# Swapping side chains on a minibinder for YbeY

The surface in play on YbeY, an endoribonuclease from Pseudomonadota, is the exposed edge and face of a β-sheet, bordered by helices and loops. Its hydrophobic patch lies among acidic side chains. An 80-residue minibinder covers it with its first strand and second helix.

Target: MAVAELEVDILANSQLWRGHEGLLSRALAAAAEVEGKFGTVSLLLGDDASVAELNQQFRGKSGPTNVLSFPPAAGSAEPGFLGDIALAAETIVEQANFQGKRFEIHAAHLVVHGFLHLIGYDHENPADADVMETRERVILASLGIEDPYA

Starting binder: MAFFSIQGRPGSRLSNDPEERRAIRDFIRSEIPELRDVSIDVRVNNDTYEIEVAAGENSDRLVLLPFPLLRFLRLRRRLR

The predicted pose of the binder on its target:
């Protein structure tokens, strides 16, 4: 029996991500294992400019955000592809500094957050937010990462 | 100069084959025809593709390249 694994294809367009790719890949792998959802994810370790343009082009919204998730295009014939996740380096650095967290720890939480969106979680109401946050805590705890909501 | 770093999967070796590097350059130019005559350098370093594009005034055209490029490489991997 083959062992199910998550494939993570990573592109970085900012030097701020140098040396952090491994942790982020492990965070996604942990999320896949906890949720039992496997396949391929594309991860853009991006900058604020790239994420802002993606946000505008595909969400019709302006301004920066820290993470975006894009499920596969409707009608796509790419079996096993779970979608794209994009992280905005400068925004994440700023948020991490403000919160007193290390950059890579905040990024790991956000990439797990993005993965849960790809597989169907949302946080549009308090009950759904509580469910999603609980899954995030479980996944991050498996990586030795402290509860991001404490 | 725009910079992209693309990681190989754990335990894999990325090809430094001139044909593979040319395919990456050709794809970028097909996605963004304005880069047809622009220098694009593709190197393999520590299991990553390091890609530098001398985009100049066309730098803003590169912001949407990453996901198409990742898809291109993913599909090539399946067919090779």
């Amino acid at each position: 029996m083959a062992v199910a694994e998550l494939e993570v294809d990573i592109l970085a367009n900012s030097q701020l991500w140098r040396g952090h790719e491994g942790l982020l890949s492990r965070a996604l792998a942990a999320a896949a294992e906890v949720e039992g959802k496997f396949g391929t994810v594309s991860l853009l370790l991006g900058d604020d400019a790239s994420v802002a343009e993606l946000n505008q082009q595909f969400r019709g919204k302006s301004g920066p955000t820290n993470v975006l998730s894009f499920p596969p295009a409707a009608g796509s014939a790419e079996p096993g592809f779970l979608g794209d996740i994009a992280l905005a380096a400068e925004t994440i650095v700023e948020q991490a500094n403000f919160q007193g967290k290390r950059f890579e720890i905040h990024a790991a939480h956000l990439v797990v957050h993005g993965f849960l969106h790809l597989i169907g979680y949302d946080h549009e109401n308090p009950a759904d937010a509580d469910v999603m946050e609980t899954r995030e805590r479980v996944i991050l705890a498996s990586l030795g990462i402290e509860d991001p909501y404490a | 100069m725009a910079f992209f770093s693309i990681q190989g999967r754990p335990g894999s070796r990325l090809s430094n084959d001139p044909e593979e590097r040319r395919a990456i350059r050709d794809f970028i130019r097909s996605e963004i025809p304005e880069l047809r005559d622009v220098s694009i350098d593709v190197r393999v370093n520590n299991d990553t593709y390091e890609i530098e594009v001398a985009a100049g005034e066309n730098s803003d055209r590169l912001v949407l390249l990453p996901f198409p490029l990742l898809r291109f490489l993913r599909l090539r991997r399946r067919l090779r």

All structures and effects here come from a model's assessment of the predicted interface, not from measurement. Each mutant is compared with the parent sequence, the best design so far.

## P66R, F67M, L70F

Together, P66R, F67M and L70F are predicted to impair binding severely. In the parent's second helix, P66 touches target L11 and L44, F67 nestles among target L44, L54 and F70, and L70 covers target D9 and L11. The mutant cannot be placed reliably, perhaps because extra bulk and charge crowd this patch.

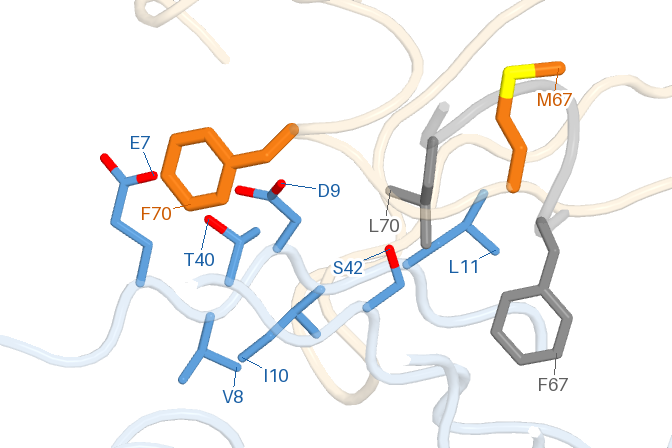
L70F and F67M, overlaid on the parent's pose near target D9, L11 and S42, with old side chains gray, new ones orange and target residues blue. Each close-up shows one of several predicted models, with close polar atoms joined by dashes; the text counts only contacts that most of the models share.

## F3Q, F4M, S5L, L64I

With F3Q, F4M, S5L and L64I, the model finds binding far less likely. The parent's strand lays F3 on target Q15 and F4 on target L11 and N13, while S5 makes a backbone hydrogen bond to target A12. On the helix, L64 meets target E53 and L54. No dependable pose remains to show which swap matters.

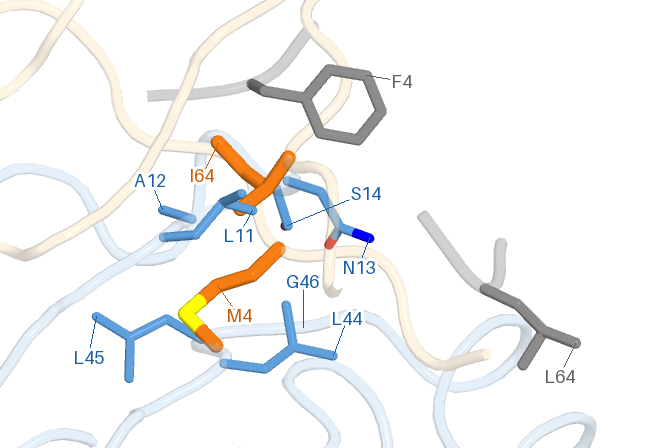
L64I and F4M, overlaid on the parent's pose near target L11, N13 and L44.

## F4M, V63T, L64T, R74H

Combining F4M, V63T, L64T and R74H sharply impairs predicted binding. M4 loses target L11, T63 moves from target E53 to A49 and S50, and T64 loses target L54. Mostly neutral H74 hydrogen-bonds to target D9 and E78 but gives up arginine's salt bridge to E78. Binder F67 also loses target S42 and A86, suggesting a looser helix.

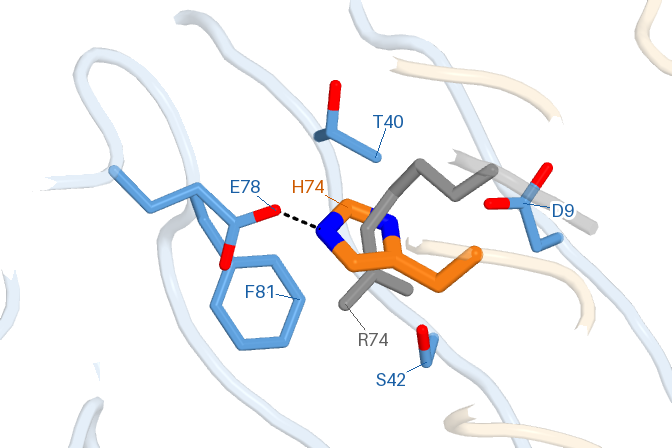
R74H beside target D9, S42, E78 and F81.

## F4K, R9Y, F67D, R74M

The mutant carrying F4K, R9Y, F67D and R74M is much less likely to bind, by the model, and has no trustworthy pose. It removes the salt bridges from binder R9, in a loop, to target E7 and from binder R74 to target E78. Aspartate at 67 would also bury a negative charge near target D84, which is probably costly.

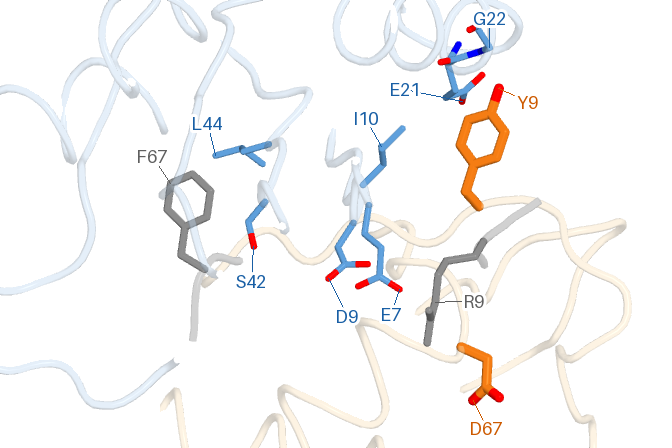
F67D and R9Y, overlaid on the parent's pose near target E7, S42 and L44.

## F4V, R9N, R74L

F4V, R9N and R74L bring a steep drop in predicted binding. Valine offers target L11 less surface, and neither asparagine nor leucine can form a salt bridge to target E7 or E78. The pose is uncertain, but lost charge pairing is a plausible cause.

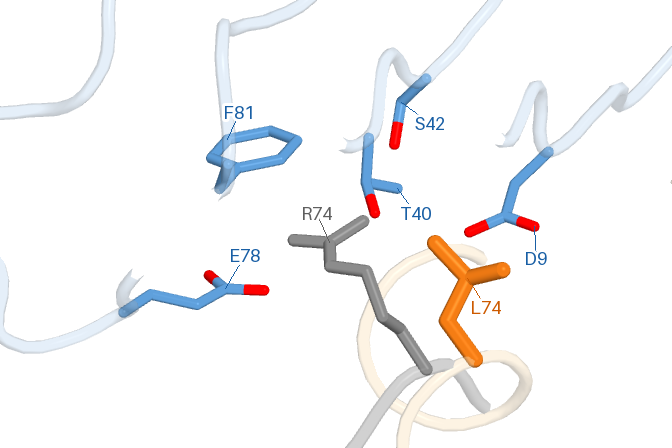
R74L, overlaid on the parent's pose near target D9, S42 and E78.

## F3D, S5N, F67P

After F3D, S5N and F67P, modelled binding is far weaker, with no convincing pose. The first two alter the strand beside target Q15 and A12. Proline at 67 removes the ring from the hydrophobic patch and, following binder P66, may distort the helix.

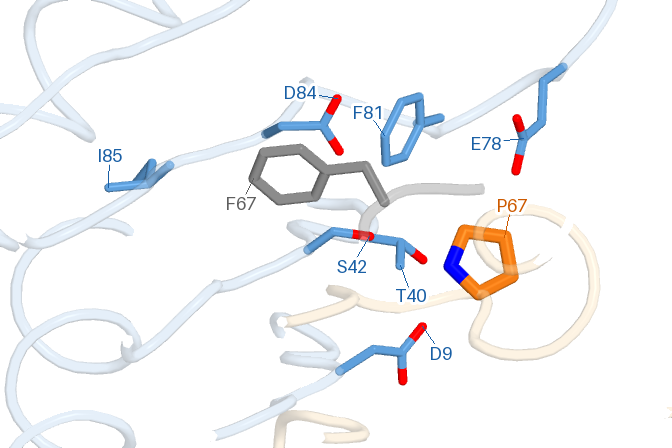
F67P, overlaid on the parent's pose near target S42, D84 and I85.

## Q7R, P66F, L70P, R74Q

Q7R, P66F, L70P and R74Q are predicted to impair binding greatly. In the parent's strand, Q7 pairs its backbone with target I10 and touches target E21. The mutant's placement is unresolved, though bulk against target L44, a mid-helix proline and a lost charge near target E78 could each contribute.

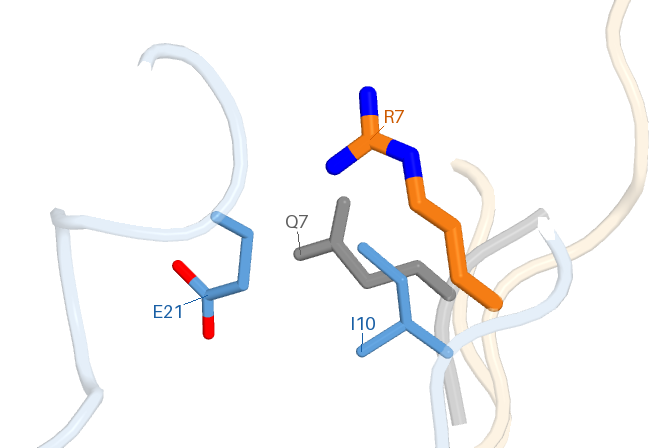
Q7R beside target I10 and E21.

## S5W, I6L, R9Y, L64I

By the model, S5W, I6L, R9Y and L64I make binding much less likely, and no clear pose emerges. Even the conservative swaps move a side-chain branch, at 6 against target L11 and at 64 against target L54. Bulky tryptophan on the paired strand and the lost salt bridge to target E7 are also suspects.

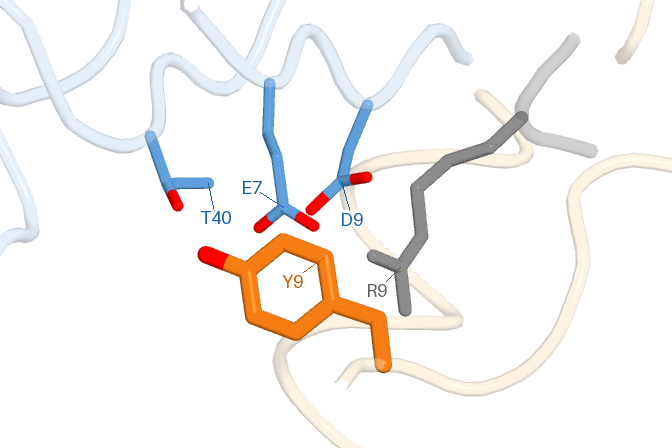
R9Y, overlaid on the parent's pose near target E7, D9 and T40.

## Q7I, R22Q, S39P, P66A

The set Q7I, R22Q, S39P and P66A is predicted to improve binding, and becomes the parent sequence. I7 keeps the backbone bond and packing with target I10, and A66 still touches target L11 and L44. Isoleucine suits strands and alanine suits helices, so both may steady the interface. Q22, in the first helix, and P39, in a loop, make no lasting target contact.

Elsewhere, binder L70 gains target I10 and binder D60 approaches the like-charged target E53. Binder V63 loses target E53, F67 loses target L54, and R77 loses its salt bridge to target D9. No single swap can claim the gain.

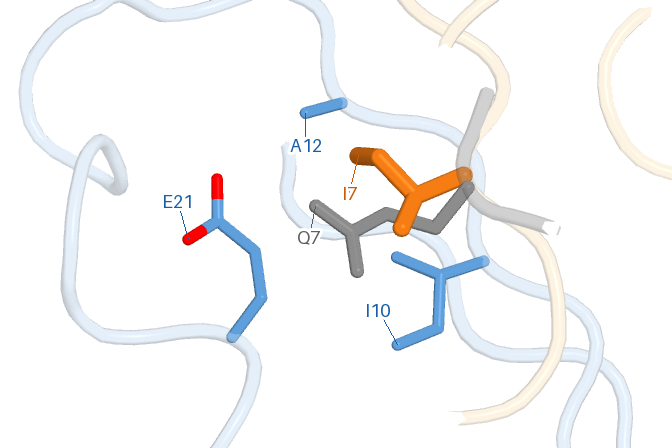
Q7I beside target I10, A12 and E21.

## G8T, N16D, V63T

Adding G8T, N16D and V63T makes binding more likely, by the model, and all three carry forward. In the loop after the strand, T8 reaches target D9, where glycine had no steady contact. T63 touches target S50 as valine did, perhaps a better match for that polar neighbour. Loop residue D16 stays off the target.

Binder L70 gains target S42 and R77 regains its salt bridge to target D9. These may outweigh the packing lost by binder I7 on target I10 and by R9 on target E7.

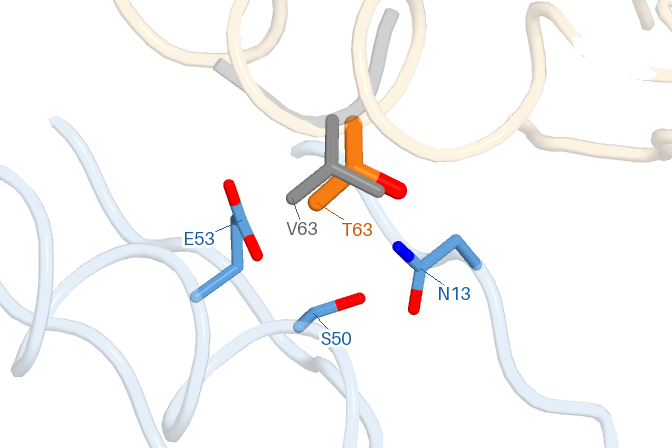
V63T beside target N13, S50 and E53.

## E57G, N58A, D60G

E57G, N58A and D60G leave predicted binding about the same, so the parent stays. Binder loop positions 57 and 58 have no steady target contact either way. Glycine at 60 removes the like-charge pairing with target E53, but any relief may be offset by a floppier helix.

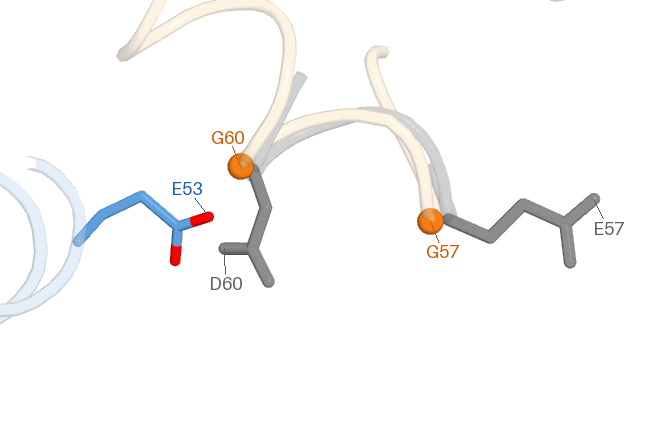
D60G and E57G, with target E53.

## F3Y, I7V, F67L, L69R

Predicted binding falls a long way with F3Y, I7V, F67L and L69R, and the pose becomes unreliable. The strand swaps, by target Q15 and I10, are chemically mild. Leucine may underfill the space that binder F67 occupies between target L44, F70 and A86, while L69R adds charge at a position that grazes target L11.

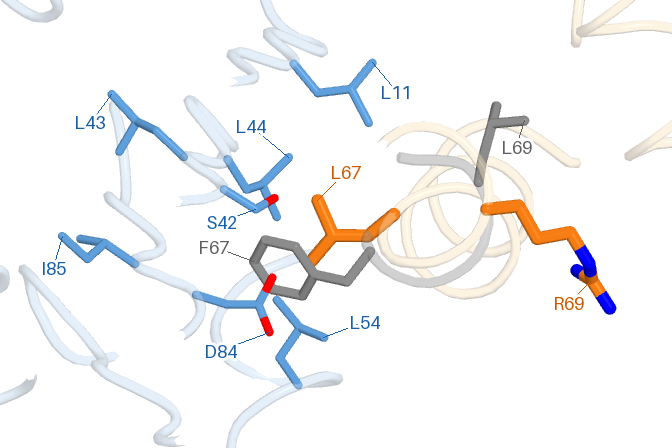
F67L and L69R, overlaid on the parent's pose near target L11, L44 and D84.

## A2V, S15P, S59K

For A2V, S15P and S59K, the model finds binding about as likely as before, and the swaps are not kept. They sit in the binder's strand, a loop and its second helix, respectively. None makes steady target contact before or after, which fits the outcome.

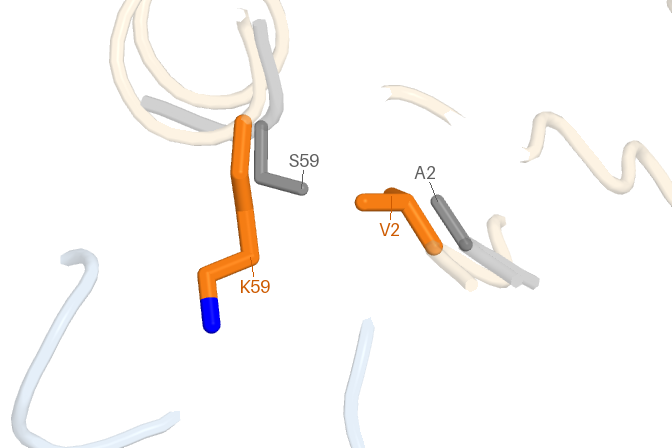
A2V and S59K, with no target residue close enough to draw.

## I7M, F67Y, R74L, L75F

I7M, F67Y, R74L and L75F are expected to impair binding heavily. M7 keeps its backbone bond to target I10, and F75 stops brushing target E78. Y67 hydrogen-bonds to target D84 and meets target L54 and F58, but abandons target L44, F70 and A86. L74 forfeits salt bridges to target D9 and E78. New bonds elsewhere, including one from binder E50 to target R18, apparently cannot compensate.

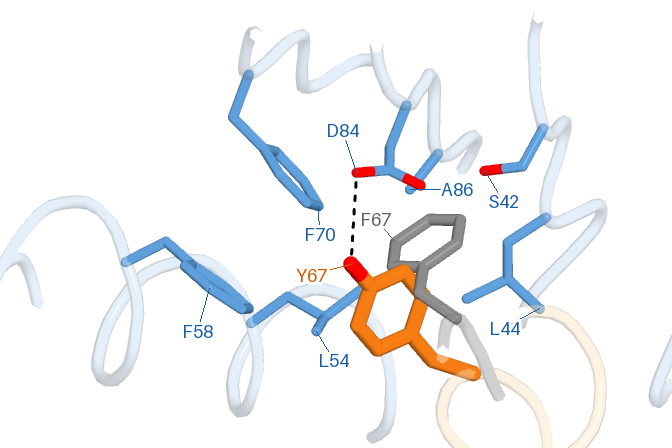
F67Y among target L44, L54, F58, F70 and D84.

## T8F, T63L, F67M, L70F

With T8F, T63L, F67M and L70F, the binder is far less likely to bind, by the model. F8 only skims target D9, while L63 adds target N13. M67 retains just target L44 and D84, and the binder's new F70 loses target I10. Binder R77 also loses its salt bridge to target D9. Poorer filling of the hydrophobic patch is a likely contributor.

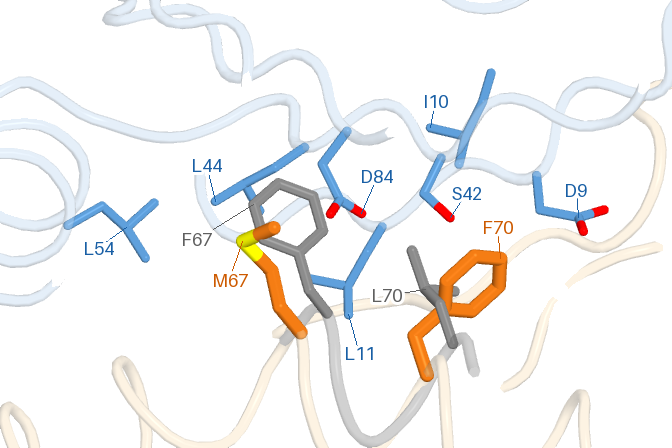
F67M and L70F near target D9, L11, L44 and D84.

## F3R, F4M, L75E

F3R, F4M and L75E have little net effect on predicted binding, and the parent stands. R3 leaves target Q15, M4 keeps target L11 but loses N13, and E75 sits near the like-charged target E78. These positions seem forgiving, so F4M alone probably does not explain the earlier losses that included it.

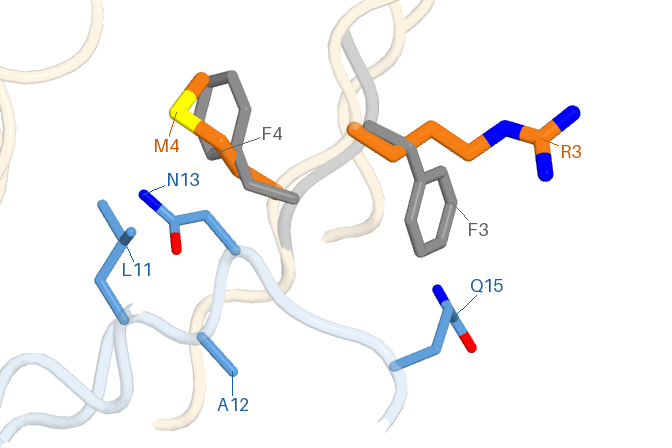
F4M and F3R beside target L11, A12, N13 and Q15.

## S5R, A66D, L70F

S5R, A66D and L70F are predicted to impair binding drastically, leaving no credible pose. Aspartate would press a charge against target L11 and L44. The larger residues at 5 and 70 may crowd the strand pairing at target A12 and the sheet face around target I10.

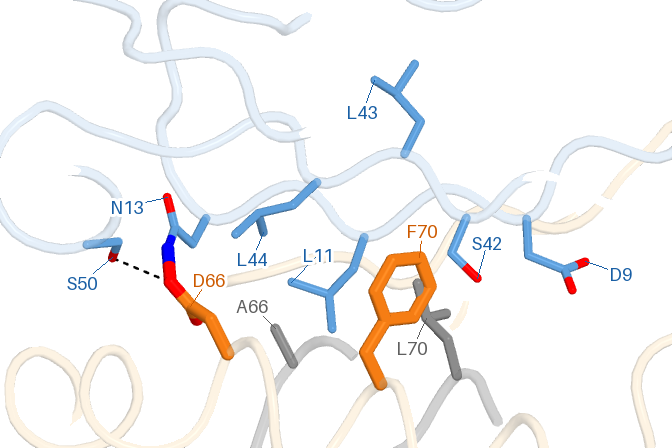
L70F and A66D, overlaid on the parent's pose near target D9, L11 and L44.

## What the predictions favor

The best design carries Q7I, G8T, N16D, R22Q, S39P, V63T and P66A. It has a confidently modelled interface and is predicted to bind better than the start.

Final binder: MAFFSIITRPGSRLSDDPEERQAIRDFIRSEIPELRDVPIDVRVNNDTYEIEVAAGENSDRLTLLAFPLLRFLRLRRRLR

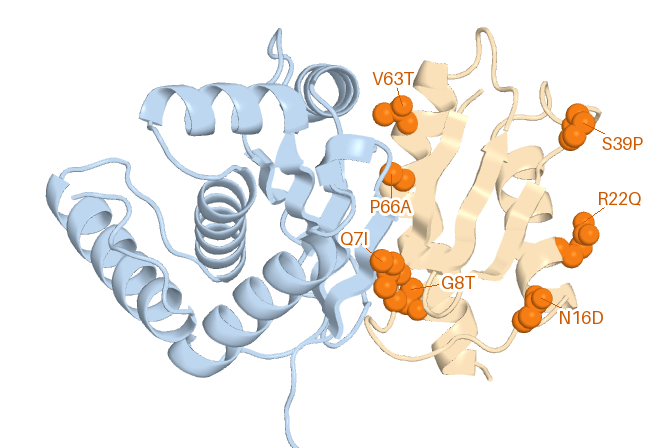
The whole final complex, with the target pale blue, the binder pale orange and side chains that differ from the start as orange spheres.

Because swaps came in groups, each positional preference is an inference. The predictions favor a strand whose backbone pairs with target I10 and A12, with serine at binder position 5, isoleucine at 7 and threonine just beyond at 8. On the helix, they favor threonine at 63, leucine at 64, small, uncharged alanine at 66, phenylalanine at 67 and leucine at 70, the last three covering the patch around target L11 and L44. Arginines at binder positions 9, 71, 74, 77 and 78 complement the acidic rim of target E7, D9 and E78.

Binder positions 3, 4 and 75 appear to allow some variation. Avoid bulk or charge at 66, larger residues at 5, and the loss of arginine at 9 or 74. Above all, keep binder F67 and L70, since every mutant that replaces either is predicted to bind far worse.